# Substitutions in a minibinder against a bacterial cupin domain-containing protein

Target sequence: MSVFPDIVRRLPEAGLSIDGLTIHISHSDTHEVWFLHSEAPVDYPPHAHSAQWGIVLTGEIEITMQGKRRCFAKGDSYYLPEGVEHSVKMSAGYAEIIFVNEPDFLGRTAAASRAID

Starting binder sequence: SEEEEAREILRERIKNVVKLLEKLVKELEKMVENPKDKEAIRKAYYYYIFILRAESFLRANREEMTEEQKKALEDLAERAEKIGKKIKELQ

This is the structural model for those sequences.
Amino acid sequence: MSVFPDIVRRLPEAGLSIDGLTIHISHSDTHEVWFLHSEAPVDYPPHAHSAQWGIVLTGEIEITMQGKRRCFAKGDSYYLPEGVEHSVKMSAGYAEIIFVNEPDFLGRTAAASRAID
Amino acid sequence: SEEEEAREILRERIKNVVKLLEKLVKELEKMVENPKDKEAIRKAYYYYIFILRAESFLRANREEMTEEQKKALEDLAERAEKIGKKIKELQ
Repeated sequence: MSVFPDIVRRLPEAGLSIDGLTIHISHSDTHEVWFLHSEAPVDYPPHAHSAQWGIVLTGEIEITMQGKRRCFAKGDSYYLPEGVEHSVKMSAGYAEIIFVNEPDFLGRTAAASRAID
Repeated sequence: SEEEEAREILRERIKNVVKLLEKLVKELEKMVENPKDKEAIRKAYYYYIFILRAESFLRANREEMTEEQKKALEDLAERAEKIGKKIKELQ
């Protein structure tokens, strides 16, 4: 069950189906907007990617970057500079909106998934 | 200049992302060989997403990559594609 309203749920979902993780995607020529909800807690390993701005809707996210741990909760926002290593912990039921500086990224994974089917 | 400093920072970040991508791909290859339960498969999906995001970042900055880094990216991308197919088979 998505925690997002109908206008968001009509957006395409990420191409890789992961139980308990929902990502609705708005695509543009310059970026994607992800509407992300995770039922289970998440503990992501160190990784890096294009610049990302996140707005926390529910739950908490803990971001460790350059040896510093910072926690963000409902109403907070955070910024991850491009190419900077970080790791992430999300609480159960976590939801956020993410601006990702990678156009048409998950659309590419959706196409690959359909080709296999 | 500020422009030159920004490019140097970007090149250092590219170097670090290539190293992270190598590590993530290597770890993911081990995860999909013999996953023990559903949680292991879910973890592999998260790693796979991060690998694809790292690839996307590198491709967007290809002009600032060395030829060796470009070759490493293509090798890692090919390996990641094989893993993606394996992960879907494990579901």

All structures and outcomes described here were computational predictions, untested by experiment.

## Arg13Phe and Leu52Met

With Arg13Phe in helix 1 and Leu52Met in helix 2, the candidate likely ranked far below the starting design, which remained the reference. Binder Arg13 had hydrogen-bonded to the backbone of target Glu82 and lain against Gly83 and Val84, while binder Leu52 had touched target Phe105. The candidate could not be placed reliably on the target. Phenylalanine cannot supply arginine's hydrogen bond, but either substitution could have been responsible.

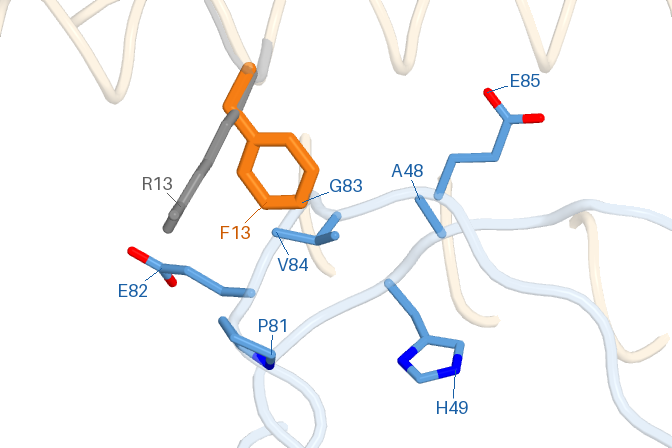
Arg13Phe overlaid on the reference pose near target Glu82, Gly83 and Val84, with the old side chain gray, the new one orange and target residues blue. Dashes in these pictures mark polar contacts in a single prediction; the description keeps to bonds found in a majority of the models.

## Ala54Ser and Ser56Asn

Ala54Ser and Ser56Asn, both in helix 2, were predicted to enhance affinity over the reference and were carried forward. Binder Ala54 had only grazed target Ala48, whereas serine hydrogen-bonded to its backbone. Binder Ser56 had rested against target Glu102, and the longer asparagine formed a hydrogen bond to target Arg108. These bonds plausibly outweighed packing lost at target Leu16 and Ser50, although neither substitution was tested alone.

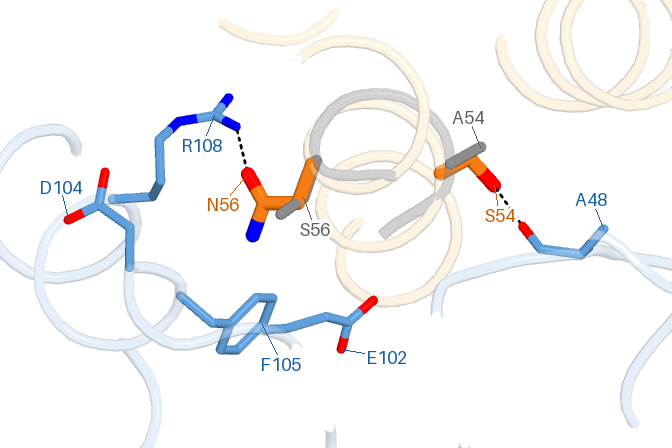
Ala54Ser and Ser56Asn with target Ala48, Glu102 and Arg108.

## Tyr45Gln and Phe57Ile

Tyr45Gln with Phe57Ile, also in helix 2, was expected to weaken binding greatly and was discarded. Binder Tyr45 had covered target Leu16, Ile18 and Leu21 and hydrogen-bonded to the backbone of Ala14 and Leu16. Glutamine merely brushed target Ser17 and Ile18. Isoleucine kept Phe57's contacts with target His49 and Glu82 but lost Gly83, and binder Ile49 parted from target Trp34 and Phe105. Reduced nonpolar packing was a likely cause, to which both substitutions may have contributed.

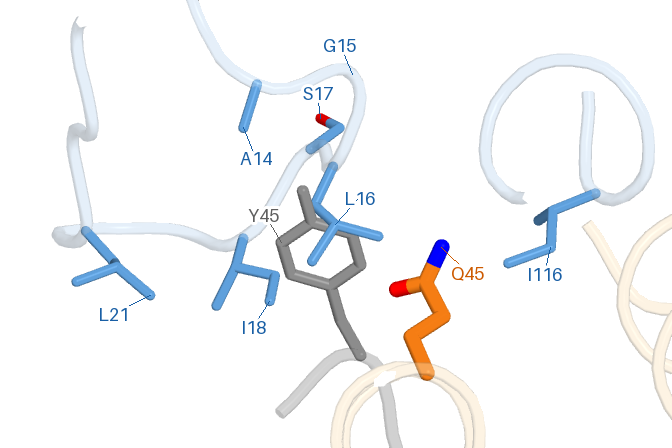
Tyr45Gln beside target Leu16, Ser17, Ile18 and Leu21.

## Tyr45Val

With Tyr45Val, the binder likely ranked above the reference, and so replaced it. Valine gave up tyrosine's hydrogen bonds and its reach to target Leu21 but still met Leu16 and Ile18. Elsewhere, binder Tyr48 regained target Leu16, and binder Asn56 added a hydrogen bond to target Glu102. A compact hydrophobic group apparently sufficed for this aliphatic patch and may have let the helix settle more favorably.

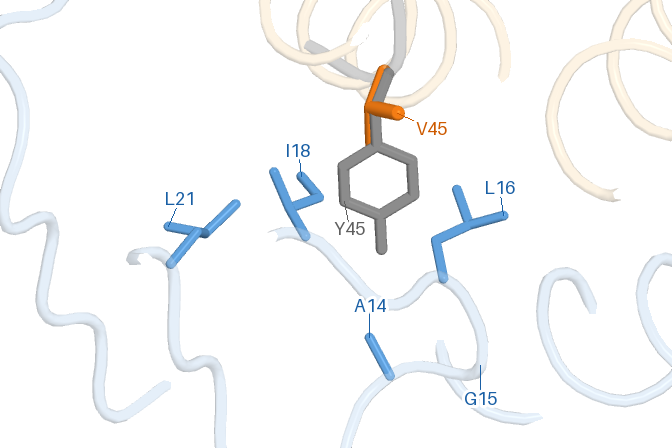
Tyr45Val beside target Leu16, Ile18 and Leu21.

## Gly84Tyr and Lys85Val

Gly84Tyr and Lys85Val, in helix 3, were predicted to preserve the affinity of the reference, which stayed in place. Binder Gly84 had scarcely reached target Ile116, whereas tyrosine lay against Leu16, Ala112 and Ile116. Valine, however, surrendered most of lysine's contact with target Ile116. The gain and loss may have cancelled, or this region may have contributed little.

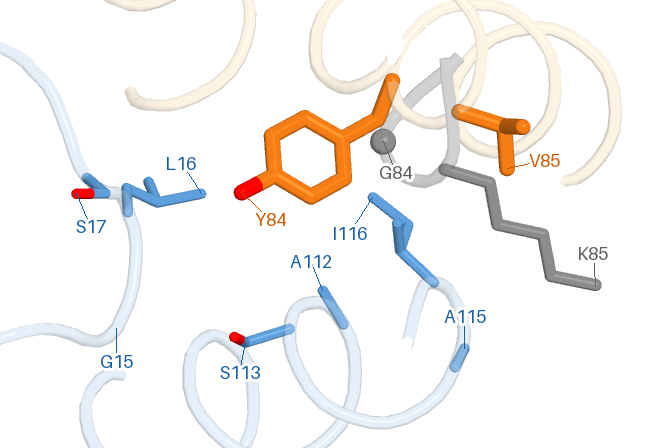
Gly84Tyr and Lys85Val with target Leu16, Ala112 and Ile116.

## Tyr46Lys

Tyr46Lys, in helix 2, was expected to weaken binding and was not kept. The tyrosine had nestled among target Leu21, Val42 and Tyr44 and hydrogen-bonded to Ser38. Lysine retained only Tyr44 and picked up target Ile18, while binder Arg42 lost its hold on target Ile18 and Asp19. A flexible, charged chain was probably a poor replacement for a ring in such nonpolar surroundings.

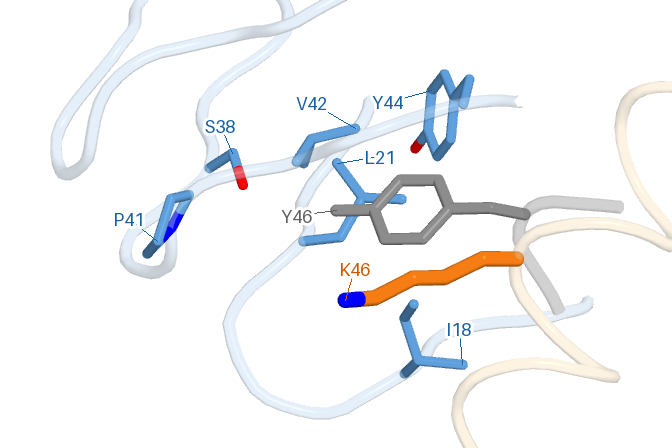
Tyr46Lys among target Leu21, Ser38, Val42 and Tyr44.

## Ile49Asp

With Ile49Asp, the candidate likely ranked far below the reference and was dropped. From helix 2, Ile49 had pressed against the rings of target Trp34 and Phe105. The candidate gave no dependable bound arrangement, so its contacts could not be read. The cost of stripping water from a carboxylate in a hydrophobic site offered a reasonable explanation.

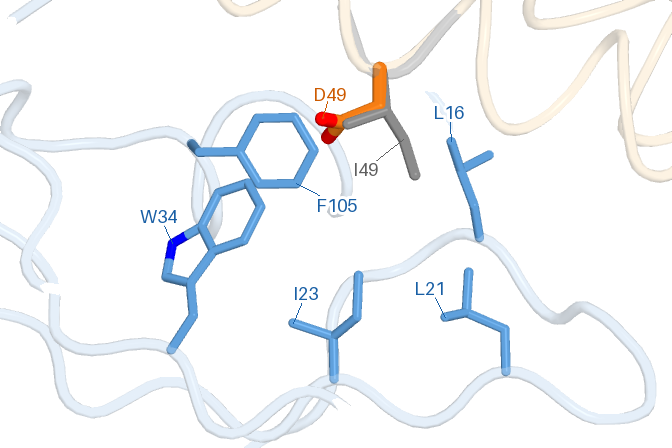
Ile49Asp overlaid on the reference pose near target Leu16, Trp34 and Phe105.

## Arg53Ala

Compared with the reference, Arg53Ala was predicted to reduce affinity sharply, and it was rejected. This helix 2 arginine had formed a salt bridge with target Glu102, hydrogen-bonded to His49 and Gln52, and lain against Trp34, Val100 and Phe105. Alanine kept only packing with target His49 and Phe105. New hydrogen bonds from binder Asn56 to the target backbone did not compensate, suggesting that the site depended on arginine's combination of reach, charge and hydrogen-bond donors.

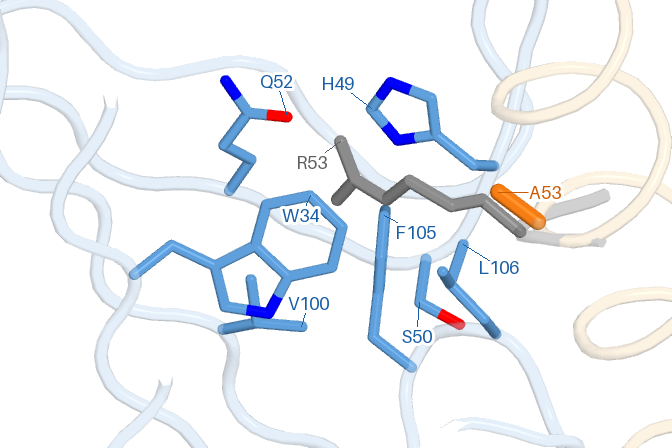
Arg53Ala with target Trp34, His49, Gln52 and Phe105.

## Phe50Ala

Phe50Ala, in helix 2, was expected to improve binding, and the candidate became the reference. Phenylalanine had touched target Tyr44, His47 and His49; alanine kept Tyr44 and His47 and added nothing. The contacts did not explain the gain, although the ring may have crowded this part of the target.

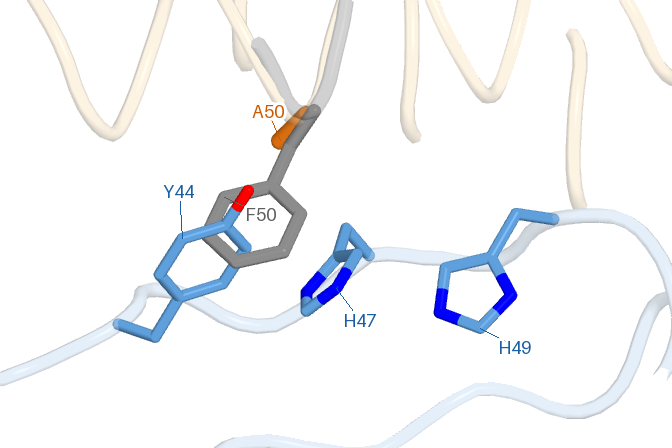
Phe50Ala facing target Tyr44, His47 and His49.

## Arg59Asn

With Arg59Asn, the binder likely ranked alongside the reference, so arginine stayed. Late in helix 2, Arg59 had placed its positive charge close to that of target Arg108. Asparagine made no lasting target contact, and binder Lys88 gained a salt bridge with target Asp117. Any repulsion between the arginines was presumably mild, perhaps because water screened it.

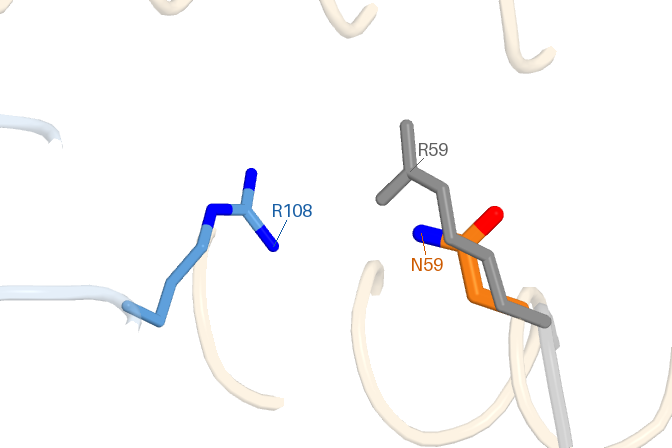
Arg59Asn near target Arg108.

## Asn61His and Lys85Val

Asn61His in helix 2 and Lys85Val in helix 3 were together predicted to maintain the reference's affinity and were not adopted. Histidine turned a glancing contact with target Glu82 into a hydrogen bond, while binder position 85 only skimmed target Ala115 with either side chain. The new bond may have been worth little more than the bonds to water it replaced.

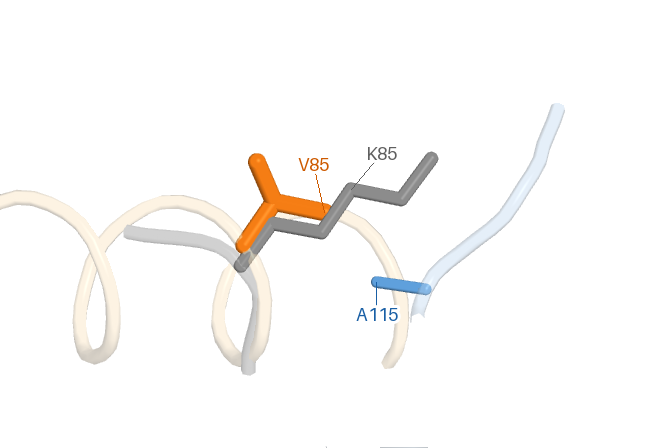
Lys85Val near target Ala115.

## Leu20Phe

Leu20Phe, in helix 1, was expected to weaken binding severely and was set aside. Leucine had fitted against target His47 and Glu85. Phenylalanine held only Glu85, and binder Arg13 lost contact with target Val84. The broad, rigid ring probably fitted poorly and disturbed the seating of the helix, even though it was hydrophobic too.

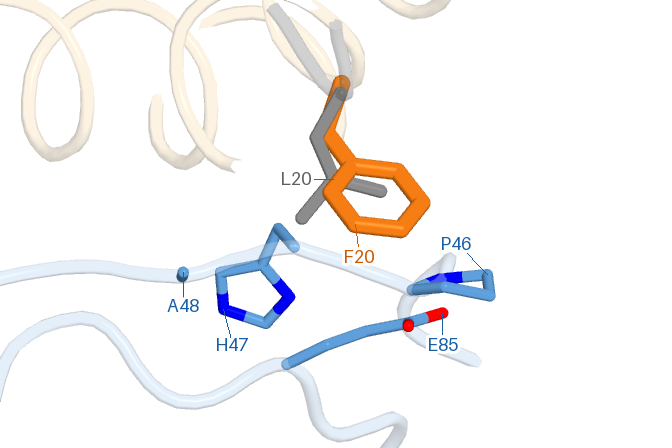
Leu20Phe beside target His47 and Glu85.

## Glu55Asp

With Glu55Asp, in helix 2, the candidate likely ranked level with the reference, which was retained. The shorter acid kept the salt bridge to target Arg108 and also packed against that residue. Binder Ala60 gained target Pro103, while binder Ile49 and Ala50 lost target Phe105 and Tyr44, respectively. The charge pairing seemed to tolerate either chain length.

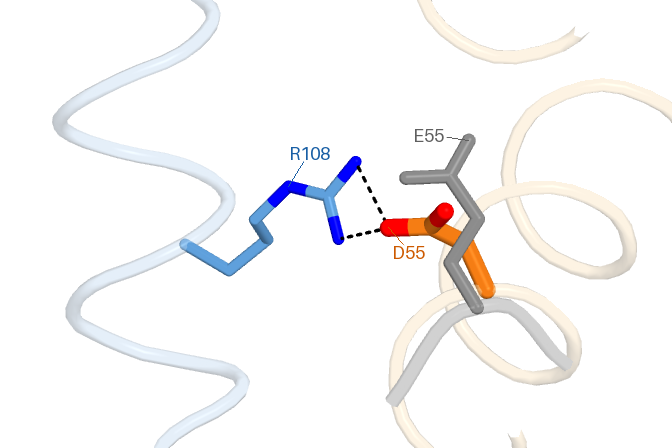
Glu55Asp with target Arg108.

## Leu10Ala and Leu20Met

Relative to the reference, Leu10Ala with Leu20Met was predicted to reduce affinity greatly, and neither helix 1 substitution was kept. Alanine removed a marginal contact with target Glu82. Methionine retained target His47 and Glu85 and added Ala48, yet binder Arg13, Val17 and Ala50 lost their packing against target Val84, Gly83 and Tyr44, respectively. Methionine may have displaced the helix, or Leu10 may have supported the binder's fold; the pair left this unresolved.

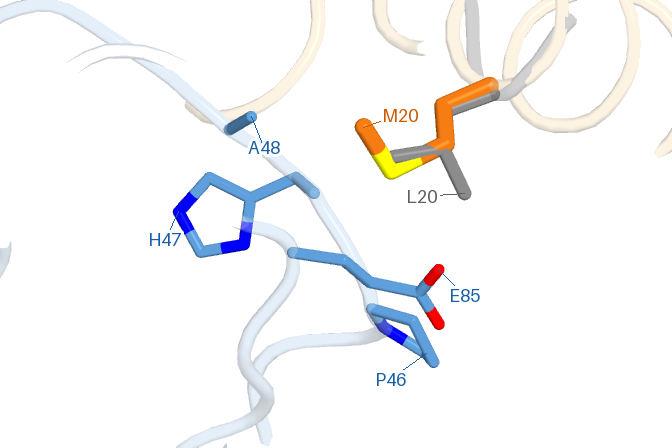
Leu20Met beside target His47, Ala48 and Glu85.

## Ile49Leu and Phe57Thr

Ile49Leu with Phe57Thr was expected to make binding much weaker, and the reference stood. Binder Ile49 had contacted target Leu16, Tyr44 and Phe105, whereas leucine met only Ile18. Threonine kept target His49 and hydrogen-bonded to Ser50, but gave up the ring's contacts with Glu82 and Gly83. Binder Leu52 also left target Phe105, and binder Asn56 lost its bond to target Arg108. The new contacts apparently could not repay these losses, though the share of each substitution was unknown.

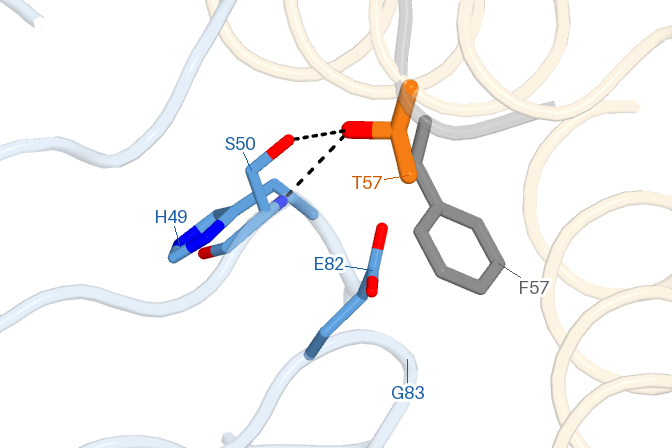
Phe57Thr with target His49, Ser50, Glu82 and Gly83.

## Tyr46Lys revisited

With Tyr46Lys, now made in a binder carrying Ala50, the candidate likely ranked far below the reference and was again rejected. Lysine once more exchanged target Leu21 and Val42 for Ile18 while keeping Tyr44. Binder Arg42 gained a salt bridge with target Asp19, but binder Leu24 and Ile49 lost target Pro45 and Phe105, respectively. The repeat strengthened the inference that this site preferred tyrosine's ring to a charged chain.

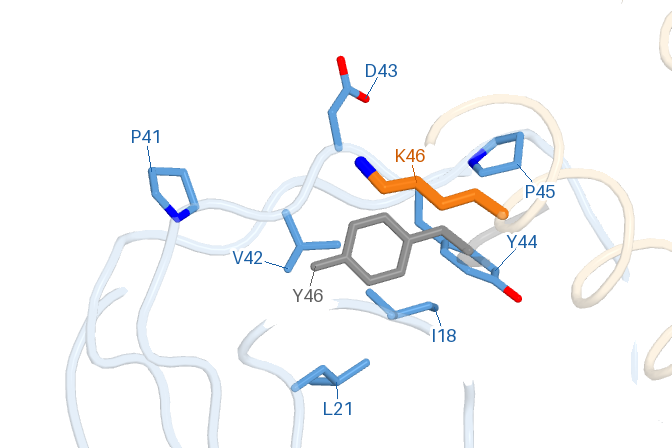
Tyr46Lys among target Ile18, Leu21, Val42 and Tyr44.

## The resulting design

The best design carried Tyr45Val, Phe50Ala, Ala54Ser and Ser56Asn, all in helix 2. It was predicted to bind far better than the starting design, with a confidently modelled interface.

Final binder sequence: SEEEEAREILRERIKNVVKLLEKLVKELEKMVENPKDKEAIRKAVYYYIAILRSENFLRANREEMTEEQKKALEDLAERAEKIGKKIKELQ

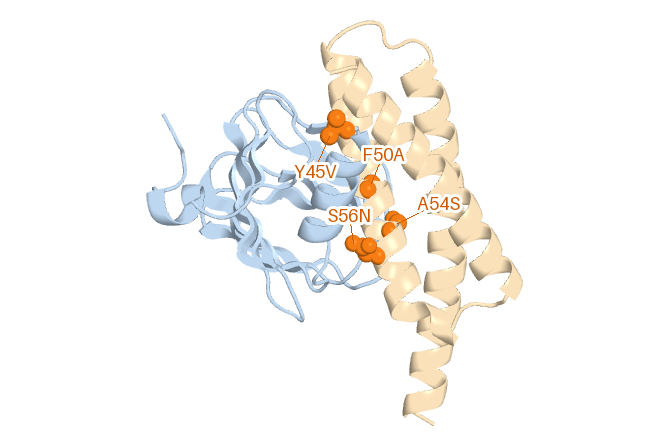
The whole final complex, with the target pale blue, the binder pale orange and the side chains that differ from the start as orange spheres.

## What the predictions favored

Binder helix 2 carried most of the interface. The predictions favored arginine at position 53, reaching target His49, Gln52 and Glu102; tyrosine at 46, against target Leu21, Val42 and Tyr44; and isoleucine at 49, beside target Phe105. Phenylalanine at 57 also seemed worth keeping, although it was only changed in pairs. Around these anchors, the preferred residues were modest in size: nonpolar valine at 45 and alanine at 50, with serine at 54 and asparagine at 56 jointly supplying hydrogen bonds.

On binder helix 1, the predictions favored leucine at 20 against target His47 and Glu85 and, less certainly, arginine at 13 along target Glu82 to Val84. The substitutions tried at binder positions 55, 59, 61, 84 and 85 made little difference, even when they added contacts. The changes to avoid, as modelled, were lysine at 46, aspartate at 49, truncation of Arg53, and a bulky ring at 20 or 50.